Mutating a nanobody against a DRTGG domain protein

The target is a DRTGG domain protein from candidate phyla bacteria, represented by this sequence: MNKFTVETVKNLIPCKECYVVEPERCVSSICASDLMSEVLIIAQKDGIIVTNLLNIQTIRTAEMVEASAIVFVRGKKPTKEMVELAKKSGISIYVTDKGMFETCGMLYEKGLSMLI

The starting nanobody, numbered sequentially along its chain, is: QVQLQESGGGLVQAGGSLRLSCAASGSTSSITAMGWYRQAPGKEREQVAGIRVNGRTFYADSVKGRFTISRDNDTVYLQMNSLKPEDTAVYYCAALAPSPEDPAALDLYWGQGTQVTVSS

Modelled complex:
Amino acid sequence: MNKFTVETVKNLIPCKECYVVEPERCVSSICASDLMSEVLIIAQKDGIIVTNLLNIQTIRTAEMVEASAIVFVRGKKPTKEMVELAKKSGISIYVTDKGMFETCGMLYEKGLSMLI
Amino acid sequence: QVQLQESGGGLVQAGGSLRLSCAASGSTSSITAMGWYRQAPGKEREQVAGIRVNGRTFYADSVKGRFTISRDNDTVYLQMNSLKPEDTAVYYCAALAPSPEDPAALDLYWGQGTQVTVSS
């Protein structure tokens, strides 16, 4: 049982922690998408969502799929309102300056080896 | 455009049950999730339960085992059992659908709300 956790994100990609809750919470999957209707269908419980889509409904989507964390790419920073909603929902937020392709590449190479 | 109409709220004794209904109308074929939020006096609105178009459900910890969400076409239901005074709130139906302006994003639609009051 290899342990990929919320805290693992900061060890795999260069990022900033906007809000971290339950850093030892297990991560079971990674869902990278800018289409939130797709995230609602595909994302698994206790997963990480990687996205460019910076709006409040991304947080609500993450809550509904019971995601553990969100990674916003290209240095996009959530608003105070988004952070407050994530706090209430128990969802961690990371921001990376890397683009989607590079972020997914780093997480795929290191993160998936920890899951598989 | 999606319009949501709630019904089924009211006054109930602690330990009792209520069933809320929410009928969606308008451009409903694009709805990808529906759910229920609640807002108690002096508190922020919180998600209570949700159901996605694929049938998967979500429940807040405070209601797990007591509340059940279900969907029949464009109508969503919330069965609320073993009600407690702390469940007293205005309950809002909500729907998520792709935004016409940016289909990658979702728009959130709200109903007008229905009062649920649980007396001790």

All structures and binding changes here are a computational model's predictions, not measurements.

1. The first variant makes three mutations in the nanobody: V to I at position 53 in CDR2, and D to I at position 102 and A to G at position 104 in CDR3. Together they are expected to enhance affinity over the starting design. Nanobody I53 rests against target I41, as the valine did. Position 102 sheds a negative charge and stays peripheral, grazing target N55 as well as L53. Glycine at 104 gives up alanine's contact with target L35 but keeps the hydrogen bond to target M36, which joins two backbones and needs no side chain. These small shifts do not reveal which mutation helps. All three are carried forward, and this variant becomes the reference, the best design so far, on which the next variant is built and judged.

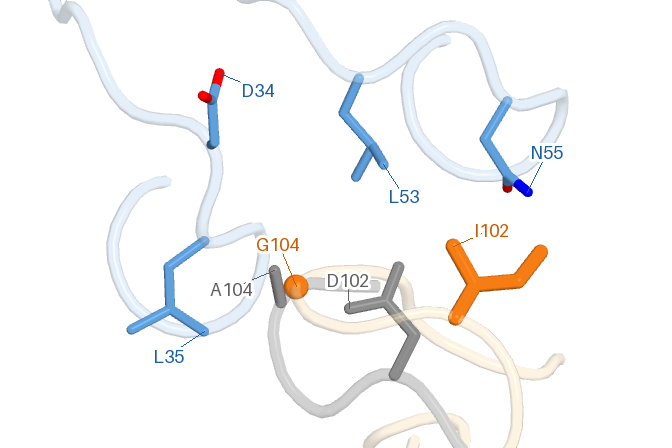
The A to G mutation at position 104 and D to I at position 102 are shown with old side chains in gray, new ones in orange, and target D34, L35, L53 and N55 in blue. In every panel, a dashed line is a polar contact in that particular model; the text goes by what most predictions agree on, which may be fewer bonds.

2. Next come R to F at position 56 in CDR2, with G to V at position 104 and L to E at position 108 in CDR3. This combination is expected to reduce affinity sharply. In the reference, R56 lightly brushes target I41, A43 and Q44, G104 bonds to the backbone of target M36, and L108 lies against target Q57 and R60. The variant cannot be placed reliably on the target, so its contacts are unknown. A branched valine might crowd the close approach of the two backbones, but any of the three mutations could contribute. None is kept.

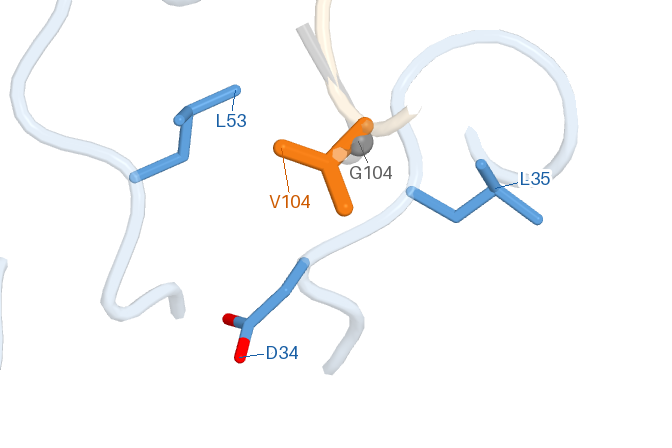
The G to V mutation at position 104 is shown with target D34, L35 and L53.

3. Two CDR3 mutations, A to G at position 105 and L to E at position 108, are together expected to reduce affinity. Without its methyl group, position 105 only skims target L53, against which it previously packed. Nanobody E108 forms a salt bridge with target R60 but loses leucine's contact with target Q57. The new charge pair apparently does not make up for thinner packing at two sites, and the reference stands.

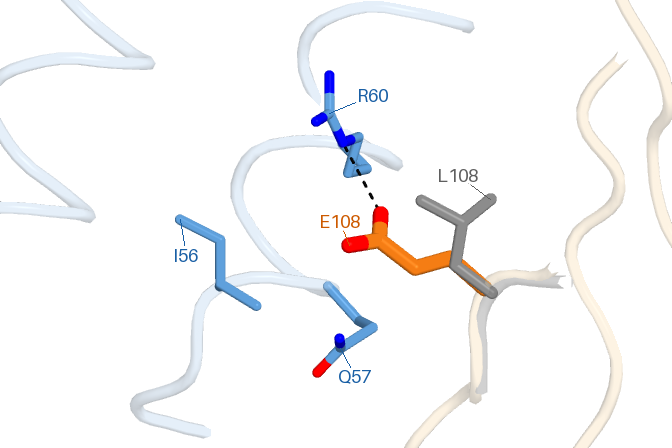
The L to E mutation at position 108 appears beside target I56, Q57 and R60.

4. This variant combines T to N at position 32 in CDR1 with L to Q at position 96 and I to K at position 102 in CDR3. A large reduction in affinity is expected. The reference sets T32 against target S37, while L96 has only glancing contact with target Q57 and M64, and I102 with target L53 and N55. No dependable bound structure emerges for the variant. Replacing two hydrophobic side chains with polar ones could unsettle the loop or the rim of the interface, though the effect of position 32 cannot be separated out. The reference is unchanged.

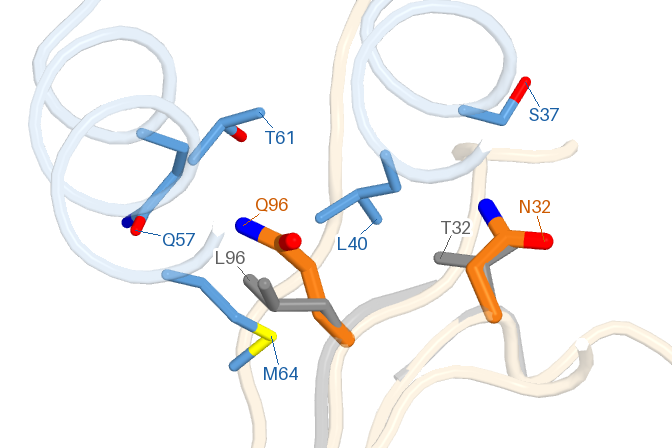
The L to Q mutation at position 96 and T to N at position 32 are laid onto the reference's pose, near target S37, L40, Q57, T61 and M64.

5. A single CDR2 mutation, F to W at position 58, is expected to reduce affinity. The phenylalanine of the reference leans on target E66. Tryptophan keeps that contact, reaches target E63 and M64, and hydrogen bonds to the E63 backbone. Meanwhile, nanobody framework residue Q47 loses its own contact with target E63. One reading is that the larger ring gains its contacts at a neighbour's expense, which shows why the surroundings of a mutation deserve inspection too. The tryptophan is not retained.

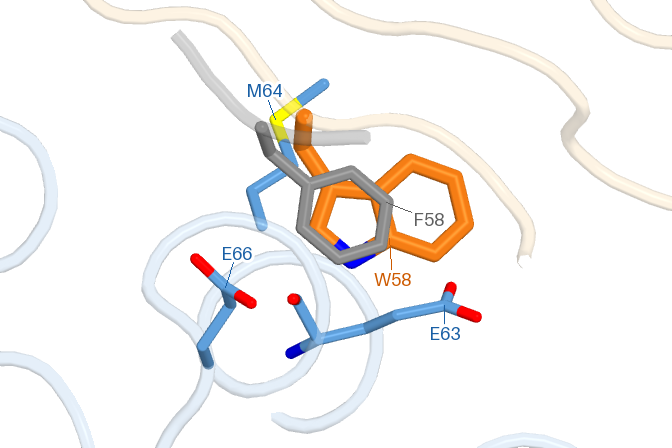
The F to W mutation at position 58 is drawn with target E63, M64 and E66.

6. Changing L to R at position 106 in CDR3 is expected to reduce affinity greatly. The leucine nestles against M36 and S37 on a target helix, whereas the arginine variant has no trustworthy placement. Because this mutation comes alone, the loss can be assigned to it. The likely reason is that a site suited to a hydrophobic side chain cannot accommodate a longer, charged one, which is costly to remove from water. Leucine stays.

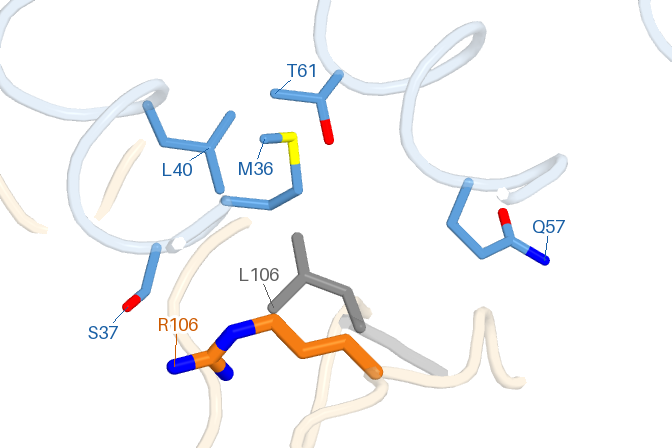
The L to R mutation at position 106 is overlaid on the reference's pose, among target M36, S37, L40, Q57 and T61.

7. Three CDR3 leucines change at once: L to I at position 96, L to N at position 106 and L to F at position 108. The expected result is a steep reduction in affinity. In the reference, L96 is marginal to the interface, L106 sits against target M36 and S37, and L108 against target Q57 and R60. How the variant would sit on the target is unresolved. A polar residue at 106 is a plausible cause in light of variant 6, but the other two mutations may also matter. All three leucines remain in the reference.

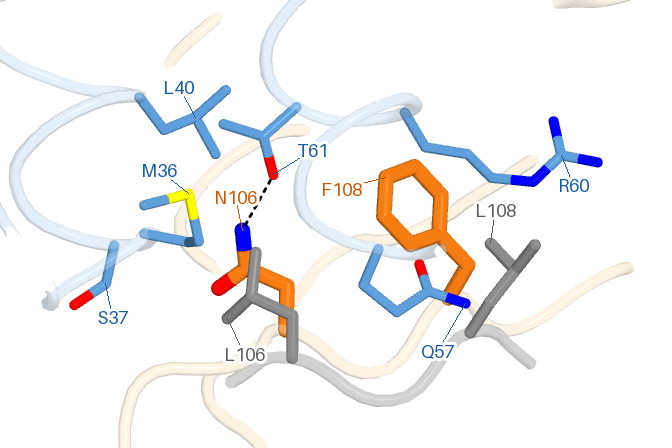
The L to N mutation at position 106 and L to F at position 108 are shown with target M36, S37, L40, Q57, R60 and T61.

8. In CDR2, N to W at position 54 is paired with R to L at position 56. The pair is expected to reduce affinity substantially. Nanobody N54 had both touched target I41 and hydrogen bonded to its backbone, with R56 just reaching target I41, A43 and Q44. The variant yields no reliable complex to compare. Tryptophan may be too bulky, or the arginine may matter more than its light contacts suggest, since variant 2 also removed it. Neither mutation is carried forward.

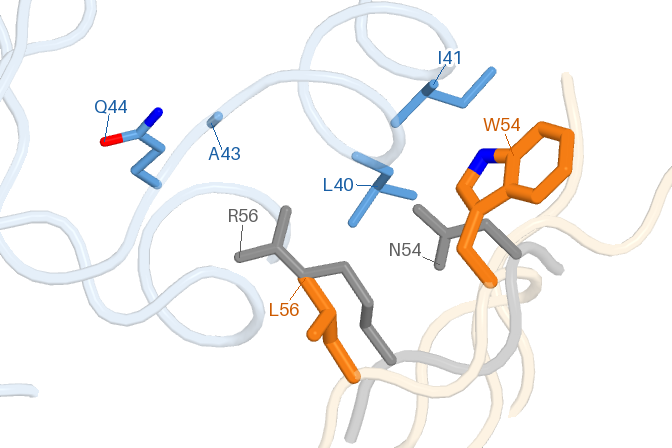
The N to W mutation at position 54 and R to L at position 56 appear with target L40, I41, A43 and Q44.

9. On its own, N to G at position 54 is expected to reduce affinity. Removing this CDR2 side chain eliminates both the hydrogen bond and the packing with target I41, leaving the position with no consistent target contact. This suggests that engaging I41 is useful, although it does not say whether the bond or the packing matters more. Glycine may also loosen the loop. The reference stays as it is.

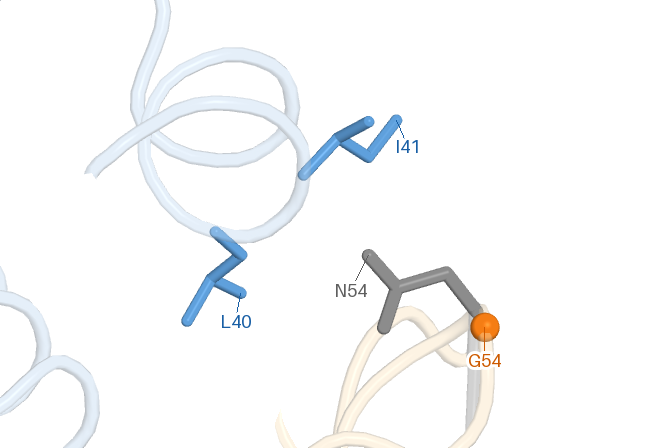
The N to G mutation at position 54 is shown next to target L40 and I41.

10. The mutation F to I at position 58 in CDR2 is expected to enhance affinity. Where phenylalanine met only target E66, isoleucine lies against both E66 and M64. A compact, branched hydrocarbon plausibly fits well beside the nonpolar methionine. Tryptophan also reached target M64 in variant 5, so the advantage may lie in doing so without disturbing neighbouring contacts. With I58 added, this variant becomes the reference.

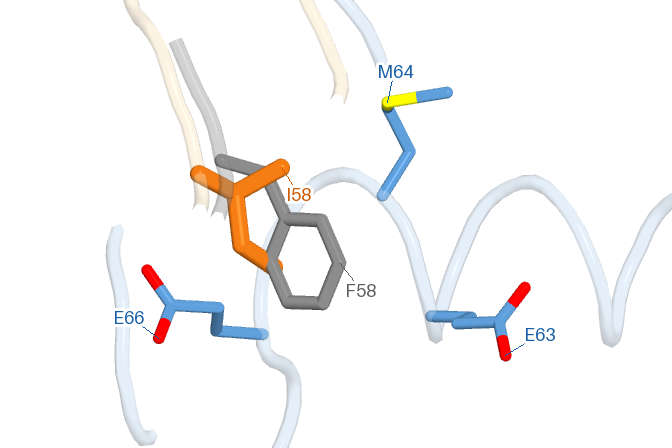
The F to I mutation at position 58 is drawn with target E63, M64 and E66.

11. Here L to E at position 108 in CDR3 is made alone, and it is expected to reduce affinity. Leucine's packing against target Q57 and R60 gives way to a hydrogen bond with Q57 and a salt bridge with R60. These look attractive, but polar groups must give up interactions with water to pair with each other, so the net gain can be small. Glutamine and arginine also have nonpolar stems, and covering them with leucine may be worth more. The reference keeps L108.

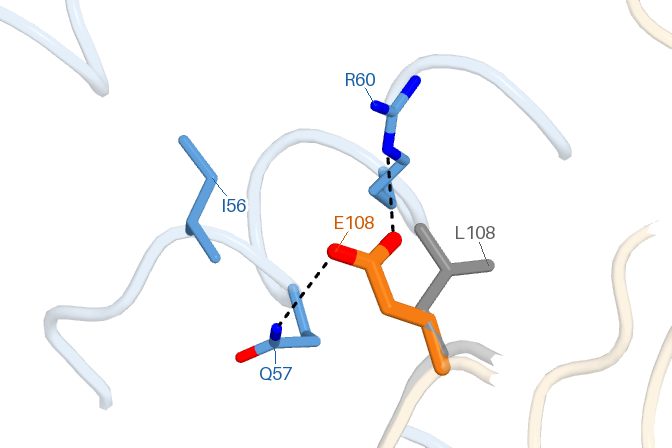
The L to E mutation at position 108 is shown with target I56, Q57 and R60.

12. With L to Y at position 96 in CDR3, a reduction in affinity is expected. Leucine only grazed target L40 and Q57, while tyrosine presses against target L40, R60 and M64. Nanobody R52 also gains a hydrogen bond to the backbone of target A43. However, nanobody Y37 loses its hydrogen bond to target E63, and nanobody L108 comes away from target Q57. The large ring seems to rearrange the interface at a net cost, and it is not kept.

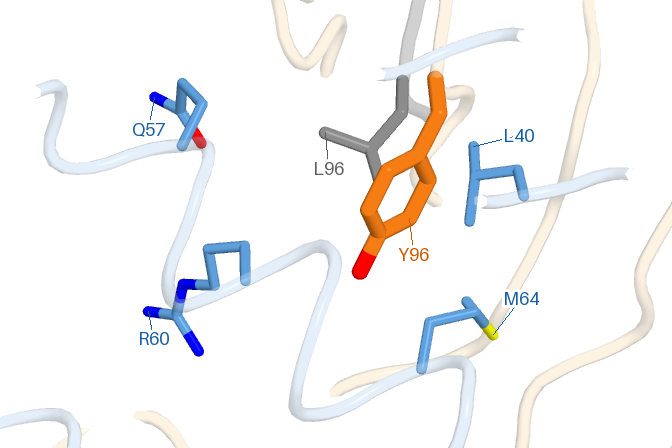
The L to Y mutation at position 96 appears among target L40, Q57, R60 and M64.

13. This variant introduces T to Y at position 32 in CDR1 and N to Y at position 54 in CDR2. The two are expected to enhance affinity. Nanobody Y32 keeps threonine's contact with target S37 and extends across target L40 and I41. Nanobody Y54 trades asparagine's backbone hydrogen bond for packing against target I41, so that bond is dispensable in this setting. Elsewhere, nanobody R52 gains a bond to the backbone of target A43, and L96 settles against target L40. The rings probably help by covering hydrophobic helix surface, though neither can be credited alone. Both enter the reference.

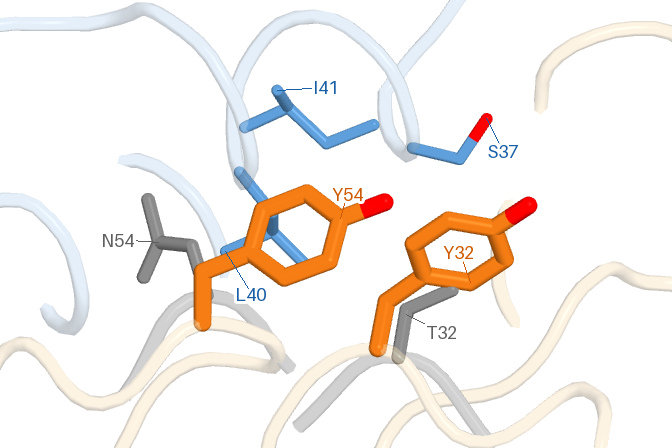
The T to Y mutation at position 32 and N to Y at position 54 are shown with target S37, L40 and I41.

14. Each loop now receives a mutation: A to W at position 33 in CDR1, I to M at position 51 in CDR2 and L to D at position 108 in CDR3. Affinity is expected to be greatly reduced. In the reference, the small A33 fits against target L40 and M64, I51 scarcely reaches M64, and L108 covers target Q57 and R60. No convincing bound arrangement is found for the variant. Tryptophan may not fit in alanine's space, and aspartate may share glutamate's drawbacks at 108, but these effects are not isolated. The reference holds.

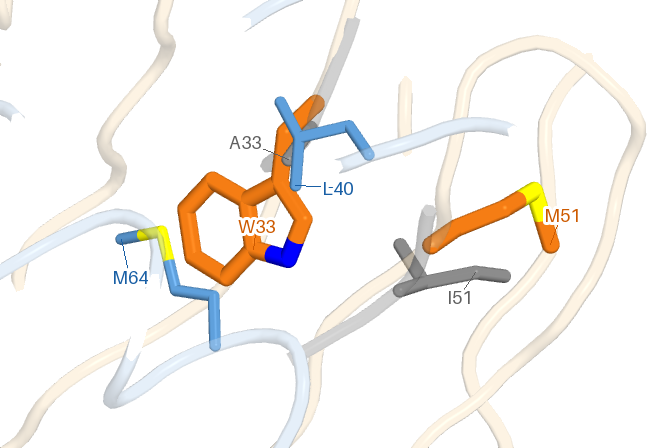
The A to W mutation at position 33 and I to M at position 51 are drawn beside target L40 and M64.

15. Combining I to K at position 58 in CDR2 with L to E at position 108 in CDR3 is expected to reduce affinity. Lysine preserves the contacts with target M64 and E66 and adds a hydrogen bond to the backbone of target E63. Glutamate replaces the packing against target Q57 and R60 with a salt bridge to R60, and nanobody framework residue E44 loses its packing against target K88. Complementary charges again appear to be a poor exchange for hydrophobic side chains. Neither mutation is adopted.

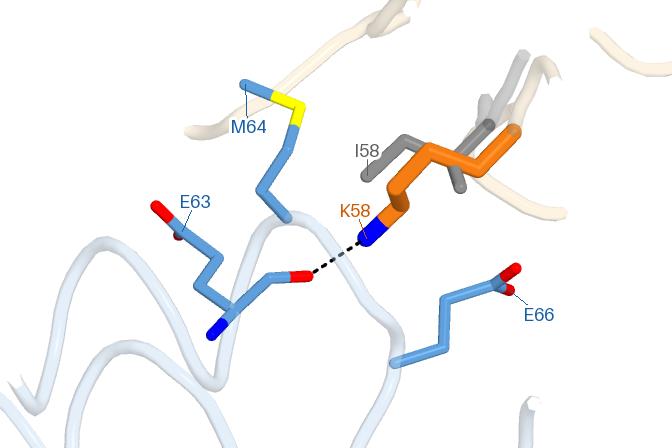
The I to K mutation at position 58 is shown with target E63, M64 and E66.

16. Made alone, I to K at position 58 is expected to reduce affinity strongly. Lysine again keeps isoleucine's contacts with target M64 and E66 and bonds to the backbone of target E63, while nanobody L108 loses contact with target Q57. Partly burying a charge beside the methionine may be costly despite the nearby glutamates. The contacts do not explain why the predicted loss is larger than in variant 15, which also carried an individually unfavorable mutation. The reference retains I58.

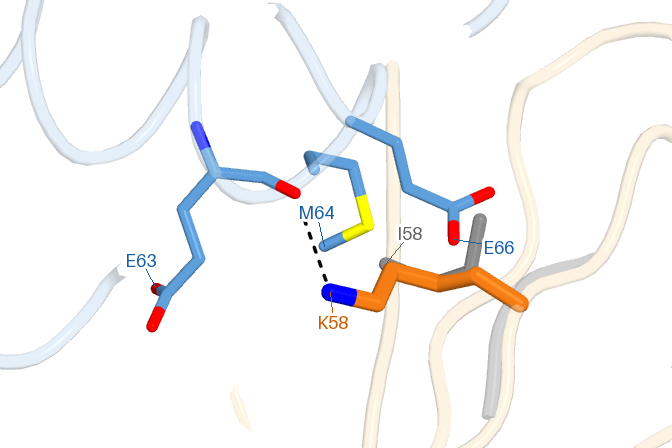
The I to K mutation at position 58 appears beside target E63, M64 and E66.

The best design overall is variant 13, which is expected to have greatly enhanced affinity over the start and has a confidently predicted interface. It carries Y32, I53, Y54, I58, I102 and G104, accumulated from variants 1, 10 and 13. Its sequence is: QVQLQESGGGLVQAGGSLRLSCAASGSTSSIYAMGWYRQAPGKEREQVAGIRIYGRTIYADSVKGRFTISRDNDTVYLQMNSLKPEDTAVYYCAALAPSPEIPGALDLYWGQGTQVTVSS

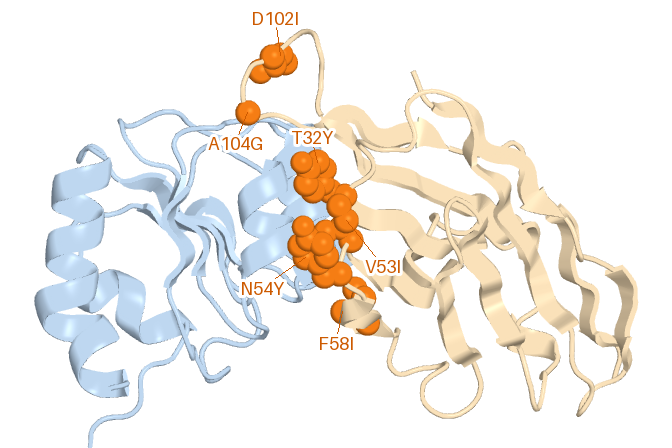
The whole final complex is shown with the target in pale blue, the nanobody in pale orange, and side chains that differ from the start as orange spheres.

Against this target, the predictions favor well-fitted nonpolar and aromatic packing over two helical stretches, M36 to I41 and Q57 to V65. On the first, they favor the nanobody's tyrosine pair at 32 and 54, covering target S37, L40 and I41, and leucine at 106 against target M36, S37 and L40. On the second, they favor medium-sized aliphatic side chains: isoleucine at 58 against target M64 and the adjoining E66, and leucine at 108 against target Q57 and R60. The best design also keeps small residues at 33, 104 and 105, though these were only changed alongside other positions.

Polar contacts surround this modelled core. Nanobody R52, R56 and G104 hydrogen bond to the target's backbone, while framework Y37 and E44 pair with target E63 and K88, respectively. The predictions disfavor the charged replacements tried at 58, 106 and 108, even where a hydrogen bond or salt bridge appears. They also disfavor removing the side chain at 54, and placing tryptophan at 58 or tyrosine at 96, where a larger ring adds contacts of its own while its neighbours lose theirs.